# Shaping a minibinder against a C40 family peptidase

The starting design is a 65-residue minibinder that rests its second and third helices, and the loop between them, against a C40 family peptidase from Cytophagaceae.

Target sequence: MLESCQFTRRVGNLFSANYGVEAIYSSKEINNLIETAFLYQGVPYRNGGTDENGMDCSGLLYRVYADNNLLIPRPTSQQALFGASVDLADIREGDWLFFKTNNARTINHVGLVTKIKSADAIYFIHASTSKGVREDLLQSKYWIKAYVKSLRPYKNNSN

Starting design: MTEEELREEFFAISYDEALAAYKNGDREKALAIIREMIRMNPGEVRFSREQRATLRRIHAEARAQ

In silico complex, binder last:
């Protein structure tokens, strides 16, 4: 009876769920994810990896979220669809940055925003192929050229 | 001492202090030390695999309080 009205509102909200709302991930949850990611710093790169023996870019995010009892897609291509689009002017800690590296024609790299000192100083942690898990500056020559888009990741409600 | 040597000493001492605080049951202190290490950003200071796993365990367990 009352459920039909709530159902209609819920269905509409479901298609716009995770729309830019910080209340989906709390500040505490975002801080925990970022802190977890820093405690993987120095882990070497390994294609397909998700642990201390090695990680790839999407594998780092997968592991960090899993360590916090949160589920996200494993492959970079699915992660690149797992959020609301965010302009760099609206970027926040915990957002995801996507890149095309090595002349790739499709998105092949992802990182987690860790701190924002200014519009021109956005930092992210990622699994670098040459140096393992590390923090880098988005506005460095290499990374800004490779940058494609930013997402605010959905929070998976099935967890 | 160089800046790099001071950083390495900070992280080495902080690791030992976090572990000691945790073993003594002072989880709040252990967590605070780990968070300061993260805020200072270890960067290319290298912890061993075992040290990283230990810090992650302490971090996860201490914040579950």
């Amino acid at each position: 009876m009352l459920e039909s009205c709530q159902f209609t509102r819920r269905v509409g909200n479901l298609f716009s769920a995770n729309y830019g709302v910080e209340a989906i991930y709390s500040s505490k949850e975002i801080n925990n994810l970022i802190e977890t990611a820093f405690l993987y710093q120095g882990v070497p790169y390994r294609n397909g990896g998700t642990d201390e023996n090695g990680m790839d870019c999407s594998g780092l995010l997968y592991r960090v979220y899993a360590d916090n009892n949160l589920l996200i897609p494993r492959p970079t291509s699915q992660q690149a669809l797992f959020g609301a689009s965010v302009d760099l002017a609206d970027i926040r800690e915990g957002d995801w940055l996507f890149f095309k590296t090595n002349n790739a024609r499709t998105i092949n790299h992802v990182g987690l925003v860790t701190k924002i000192k200014s519009a021109d100083a956005i930092y992210f942690i990622h699994a670098s192929t040459s140096k393992g898990v590390r923090e880098d500056l988005l506005q460095s020559k290499y990374w800004i050229k490779a940058y494609v888009k930013s997402l605010r990741p959905y929070k998976n409600n099935s967890n | 001492m160089t800046e790099e040597e001071l950083r390495e000493e900070f992280f080495a001492i902080s690791y030992d202090e976090a572990l000691a605080a945790y073993k003594n049951g002072d989880r709040e202190k252990a967590l605070a030390i780990i968070r300061e290490m993260i805020r200072m950003n270890p960067g290319e200071v290298r912890f061993s695999r075992e040290q990283r796993a230990t810090l992650r365990r302490i971090h996860a367990e201490a914040r579950a309080q």

The binder's I34, I38, L55, R56 and H59 gather around target L39. Nearby, binder R35 pairs with target E35, binder R52 and R56 with target E52, and binder E44 with target R134. Every structure and binding outcome here comes from computation, not experiment.

Each design is compared with the parent sequence, the best one so far. Swaps are always in the binder, and target residues are marked as such.

## The helices and their connecting loop

What do I38L and R49D do together?

Result: The pair is expected to reduce affinity greatly. L38 keeps target E35 and L39 but loses target F38, while D49 gives up target E52 and N53. The aspartate may be repelled by target E52, though either swap could be responsible.

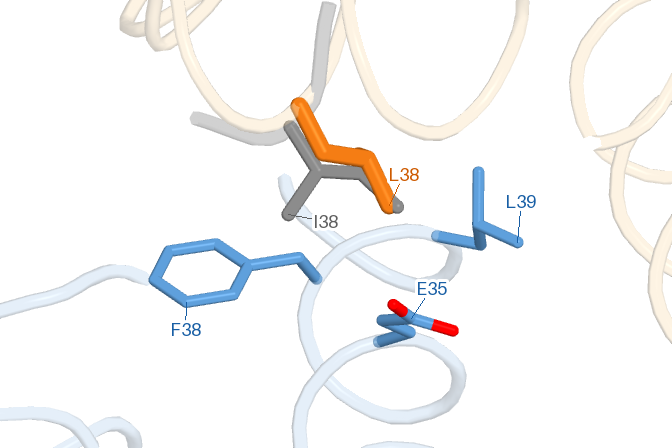
I38L beside target E35, F38 and L39, with the old side chain gray, the new one orange and target residues blue. Only one of the repeated predictions is pictured each time, with dashes for its possible hydrogen bonds; a bond that most other predictions lack is treated as absent in the text.

How does a design with N41V, R49H and H59N fare?

Result: It comes out far behind in the prediction. The original residues hydrogen-bond to target E135, N53 and E35, respectively. The new binder cannot be placed reliably, so its contacts are unknown.

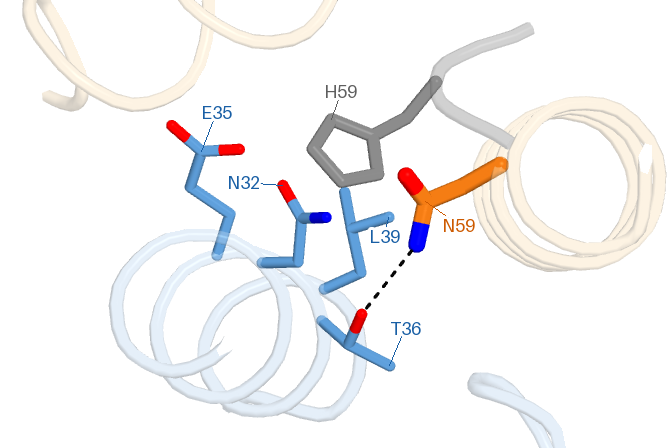
H59N with target N32, E35, T36 and L39.

What if N41F and L55F introduce two aromatic rings?

Result: This design is predicted to bind much worse, and its position is uncertain. Phenylalanine cannot reproduce N41's hydrogen bond to target E135, and it adds bulk where L55 meets target L39.

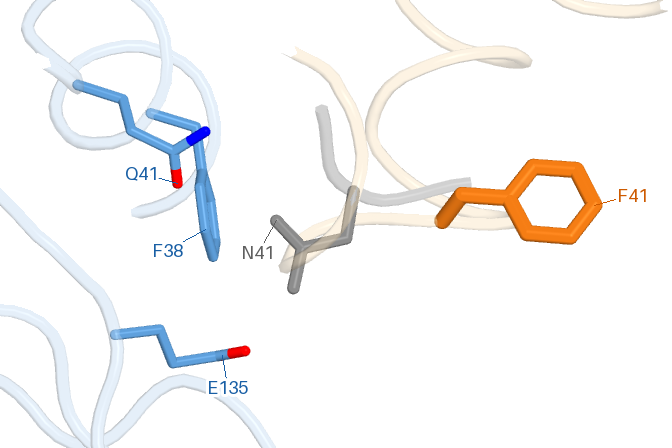
N41F with target F38, Q41 and E135.

What follows from R35M and R52K?

Result: These swaps are predicted to destabilize the complex severely, leaving no dependable arrangement to inspect. Methionine cannot form R35's salt bridge with target E35. Lysine keeps R52's charge but lacks the broad, flat tip that may suit target V43 and E52.

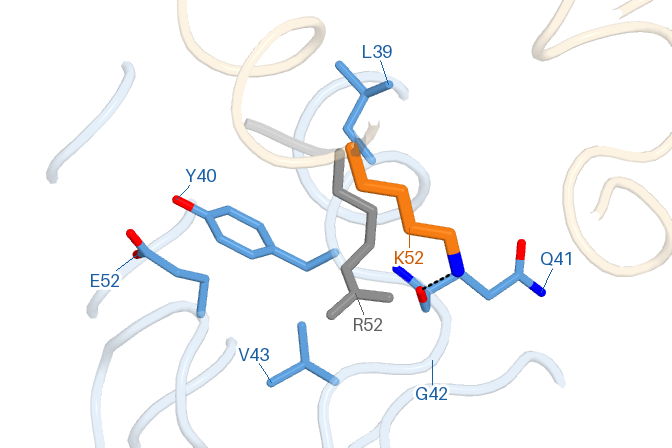
R52K among target L39, Y40, Q41, G42, V43 and E52.

How do two new leucines, I34L and P42L, compare?

Result: They are predicted to diminish binding sharply. L34 loses the hold I34 has on target L39, and L42 only grazes the surface. Binder N41, R52 and L55 also lose contacts, suggesting a disturbance beyond the swapped positions.

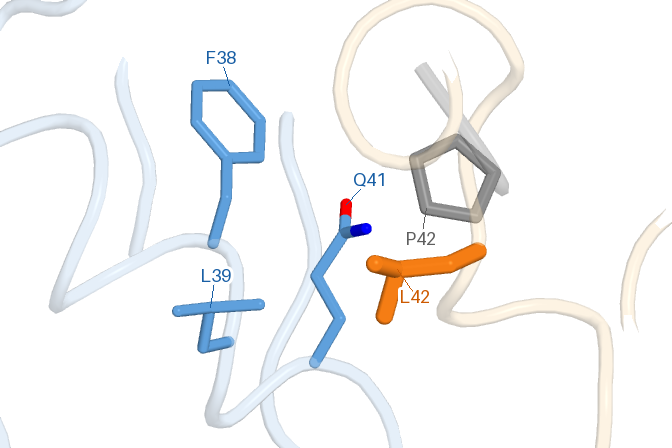
P42L near target F38, L39 and Q41.

What happens with G43Y and R52H?

Result: In the prediction, this design falls far behind. Y43 finds packing against target Y123 and E135, but the shorter H52 gives up target V43 and the salt bridge to target E52. The new loop contacts apparently cannot offset the losses.

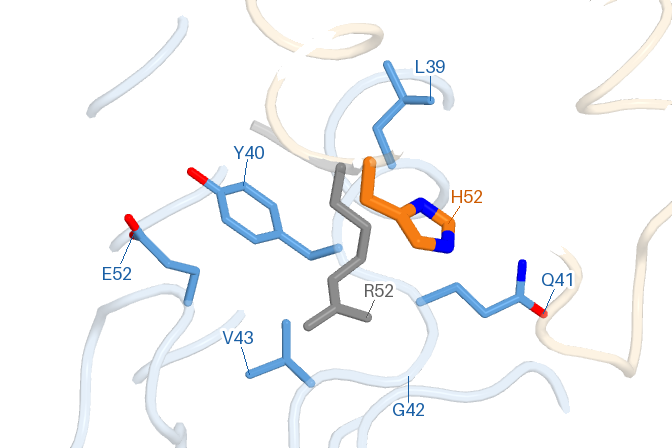
R52H with target L39, Y40, Q41, G42, V43 and E52.

What comes of replacing three arginines through R35H, R49G and R63N?

Result: A large reduction in affinity is expected. H35 has a hydrogen bond to target E35 in place of a salt bridge, G49 makes no lasting contact, and N63 loses the hydrogen bonds to target T36 and N68. Their separate costs are unknown.

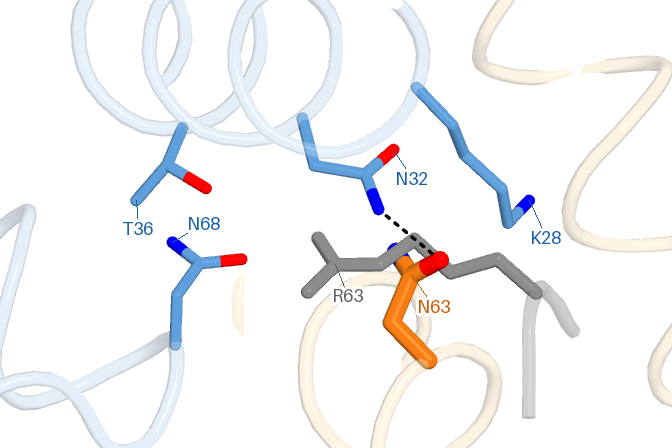
R63N with target K28, N32, T36 and N68.

How do R35E, E44P and A53G affect the complex?

Result: They are predicted to destabilize it greatly, and no trustworthy placement emerges. The swaps remove the charges that pair with target E35 and R134, and glycine may also loosen the third helix.

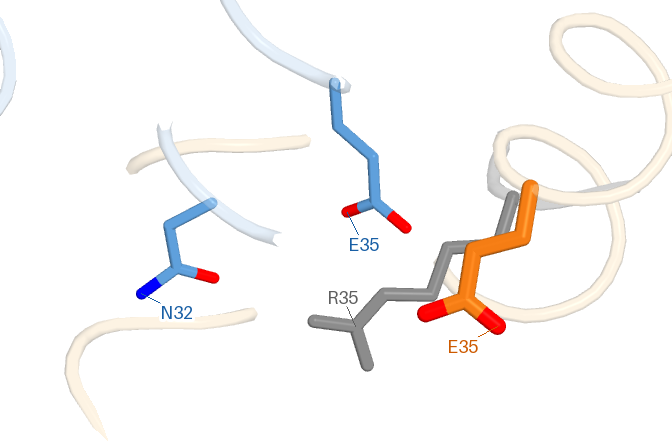
Binder swap R35E beside target N32 and E35.

What about R46T with R49A?

Result: This design is predicted to bind better and becomes the parent sequence. Position 46 has no lasting contact before or after. A49 still lies against target E52, without the hydrogen bond to target N53. Elsewhere, binder N41, E44 and R52 add contacts with target Q41, R134 and G42, respectively, while R56 and H59 lose some packing. Smaller side chains may let the loop settle closer, but neither swap can be credited alone.

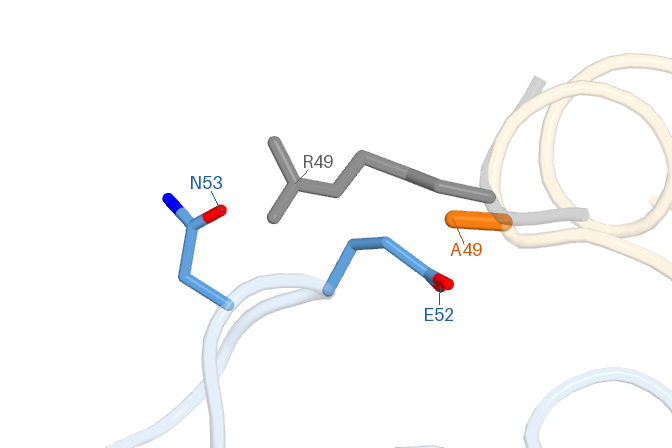
R49A beside target E52 and N53.

## The rim and the central patch

On this parent sequence, what do E44L and R63N do?

Result: They are expected to reduce affinity substantially. L44 loses both packing and charge pairing with target R134. N63 still touches target N32 but no longer hydrogen-bonds to it or to target N68, probably for lack of reach.

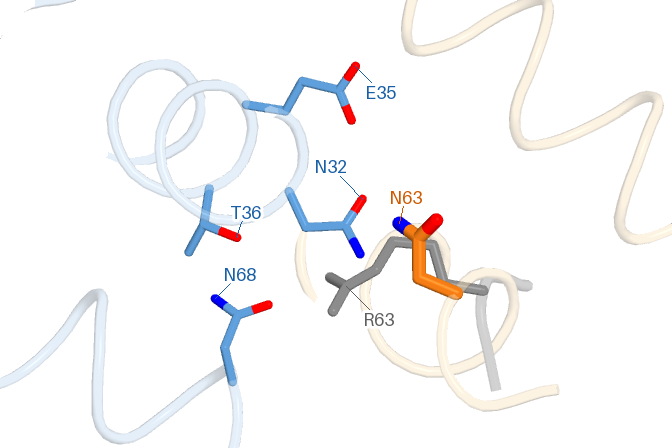
R63N with target N32, E35, T36 and N68.

Where do E28A, P42S and A60K leave the design?

Result: Predicted binding is about unchanged, and the swaps are not kept. A28 and S42 make no persistent contact. K60 gains a hydrogen bond to the backbone of target D67, perhaps balancing losses that include E44's salt bridge.

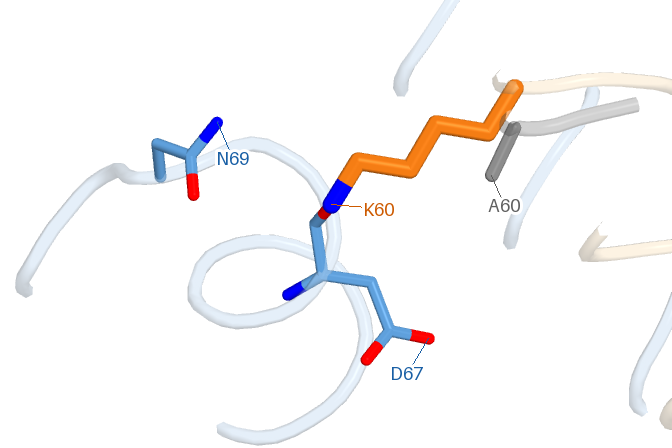
A60K near target D67 and N69.

What if R56W, H59M and R63L make the third helix more hydrophobic?

Result: Much worse binding is predicted, with no reliable docking position. The original residues supply hydrogen bonds along the target helix and a salt bridge to target E52, a network these replacements are unlikely to rebuild.

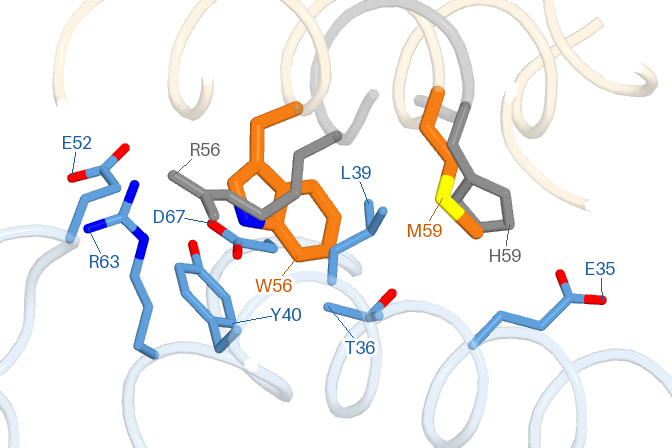
R56W and H59M with target E35, T36, L39, Y40, E52, R63 and D67.

How does E44W fare alongside R52V?

Result: The combination comes out far behind in the prediction. W44 leaves target R134 for target F38 and L39, while the short V52 merely brushes target L39. Both salt bridges to target E52 vanish, including the one from the untouched R56.

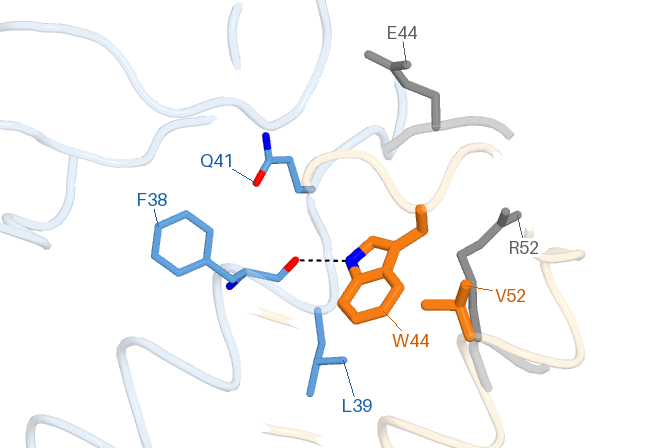
E44W and R52V near target F38, L39 and Q41, with the old binder overlaid on the new pose.

What is the effect of E3L and I38A?

Result: The prediction is roughly level, so the parent sequence stays. Position 3 has no stable contact either way. A38 loses target L39 but gains a backbone hydrogen bond to target K115. Binder F11 and M37 now meet target F38, possibly compensating for the smaller side chain.

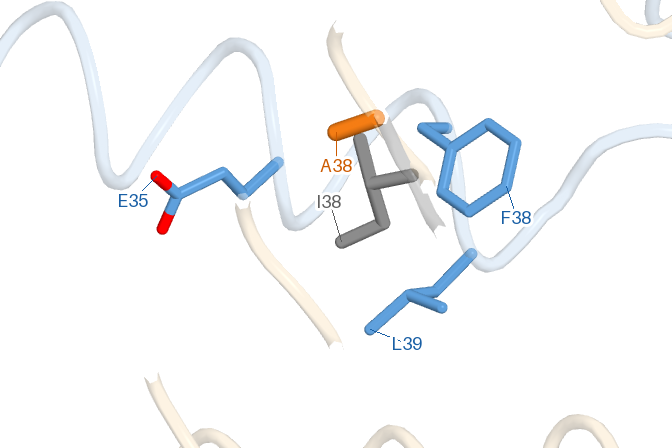
I38A with target E35, F38 and L39.

## The loop and its flanking helices

What do P42S, G43N and A53R change?

Result: Together they are expected to enhance affinity, and all three enter the parent sequence. Where P42 and G43 only skim target Q41, S42 hydrogen-bonds to it through the backbone, and N43 lies against target R134 and bonds to the backbone of target E135. R53 adds packing with target E52. These gains seem to outweigh the loss of E44's salt bridge, though no swap is isolated.

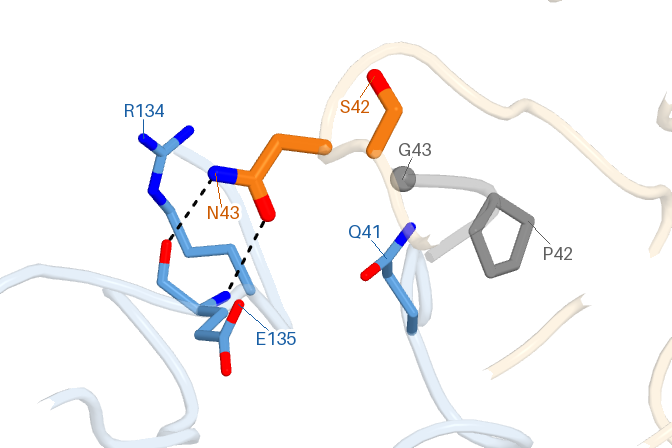
G43N and P42S with target Q41, R134 and E135.

What if I34V and E44D each trim away one carbon?

Result: The design is predicted to bind worse. V34 still meets target L39, and position 44 has no lasting contact in either form, so the contacts do not explain the decline.

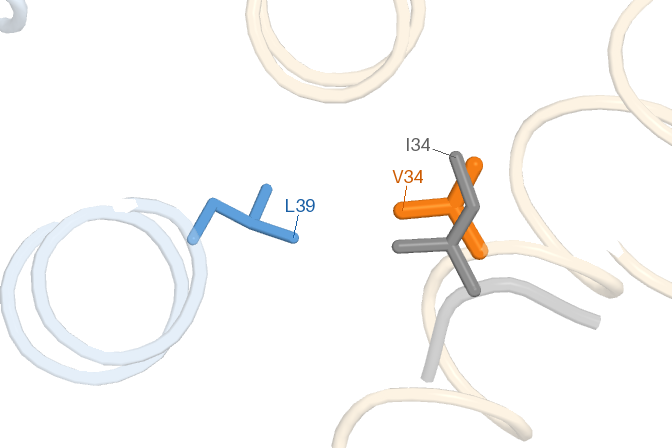
I34V beside target L39.

How do V45L, L55F and H59R work out?

Result: They are predicted to diminish binding greatly. L45 makes no firm contact, F55 stays on target L39, and R59 trades that residue for bonds to target E35 and T36. Meanwhile I34 loses target L39, R56 its hydrogen bond to that residue's backbone, and R52 its salt bridge. The larger side chains may be shifting the binder.

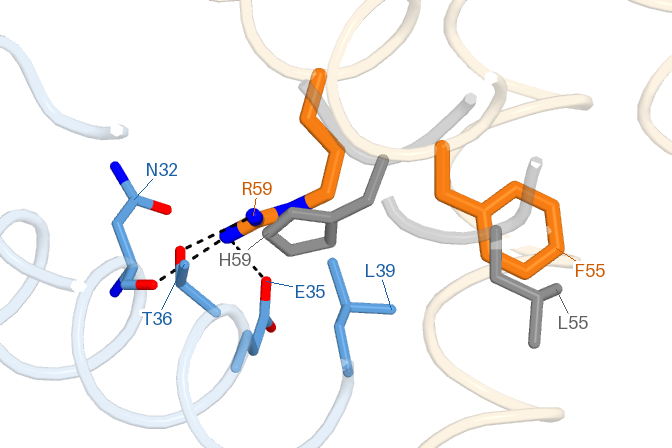
H59R and L55F with target N32, E35, T36 and L39.

And H59R combined with D16Q and N41D?

Result: This too comes out far behind in the prediction. Q16 does not engage the target, and D41 loses N41's contacts with target F38 and its hydrogen bond to target Q41. R59 again forms a salt bridge with target E35 while it and I34 lose target L39, hinting that added polar bonds do not replace central packing.

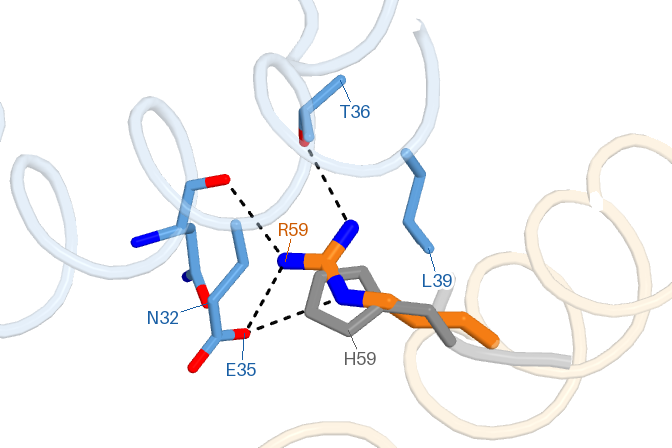
H59R with target N32, E35, T36 and L39.

What happens with R27K and R39D?

Result: Expected affinity stays about the same, and the swaps are not carried forward. Neither position holds a contact before or after, consistent with tolerance even of a charge reversal.

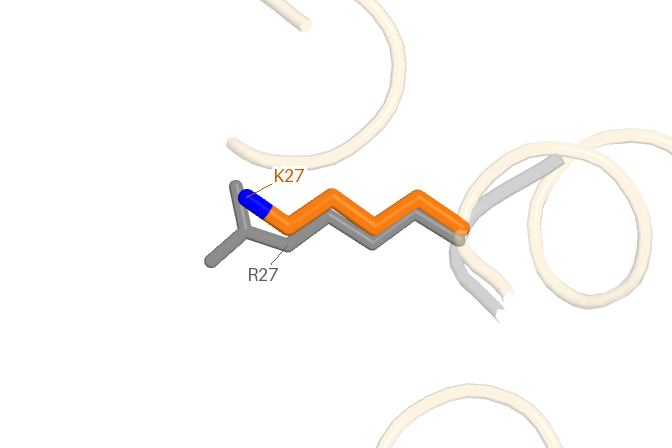
R27K, with no target residue close enough to draw.

## The interface as a whole

The best design carries P42S, G43N, R46T, R49A and A53R. It is predicted to bind better than the starting design, and its interface is modelled with confidence.

Final sequence: MTEEELREEFFAISYDEALAAYKNGDREKALAIIREMIRMNSNEVTFSAEQRRTLRRIHAEARAQ

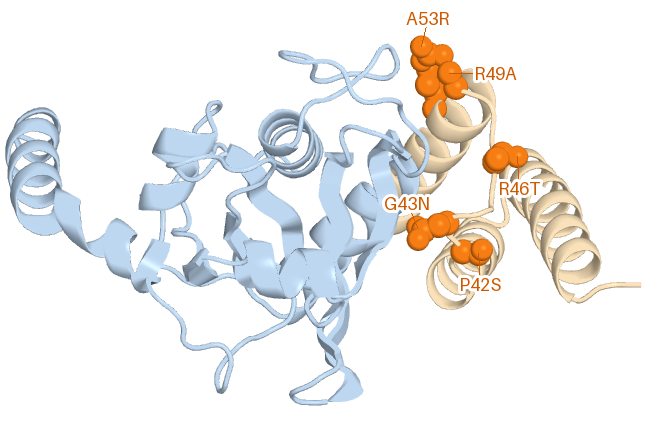
The final complex, with the target pale blue, the binder pale orange and side chains that differ from the start as orange spheres.

The predictions favor a compact hydrophobic center around target F38 and L39, built from binder I34, I38 and L55. H59 suits its border, packing against target L39 while hydrogen-bonding to target E35. Position 38 tolerates alanine in one design where neighbors fill in.

Around that center, they favor long, positively charged side chains: R35 for target E35, R52 and R56 for target E52, and R63 for target N32 and N68. In the loop, the small polar N41, S42 and N43 serve target Q41, R134 and E135. A49 paired with T46 is also favored, as is R53 alongside the loop swaps.

Because every design combines swaps, cautions about single positions are inferences. The predictions argue against replacing the arginines at 35, 52, 56 or 63, giving up N41, or enlarging positions 55 and 59. Above all, they favor keeping the packing around target L39 together with the salt bridges on either side.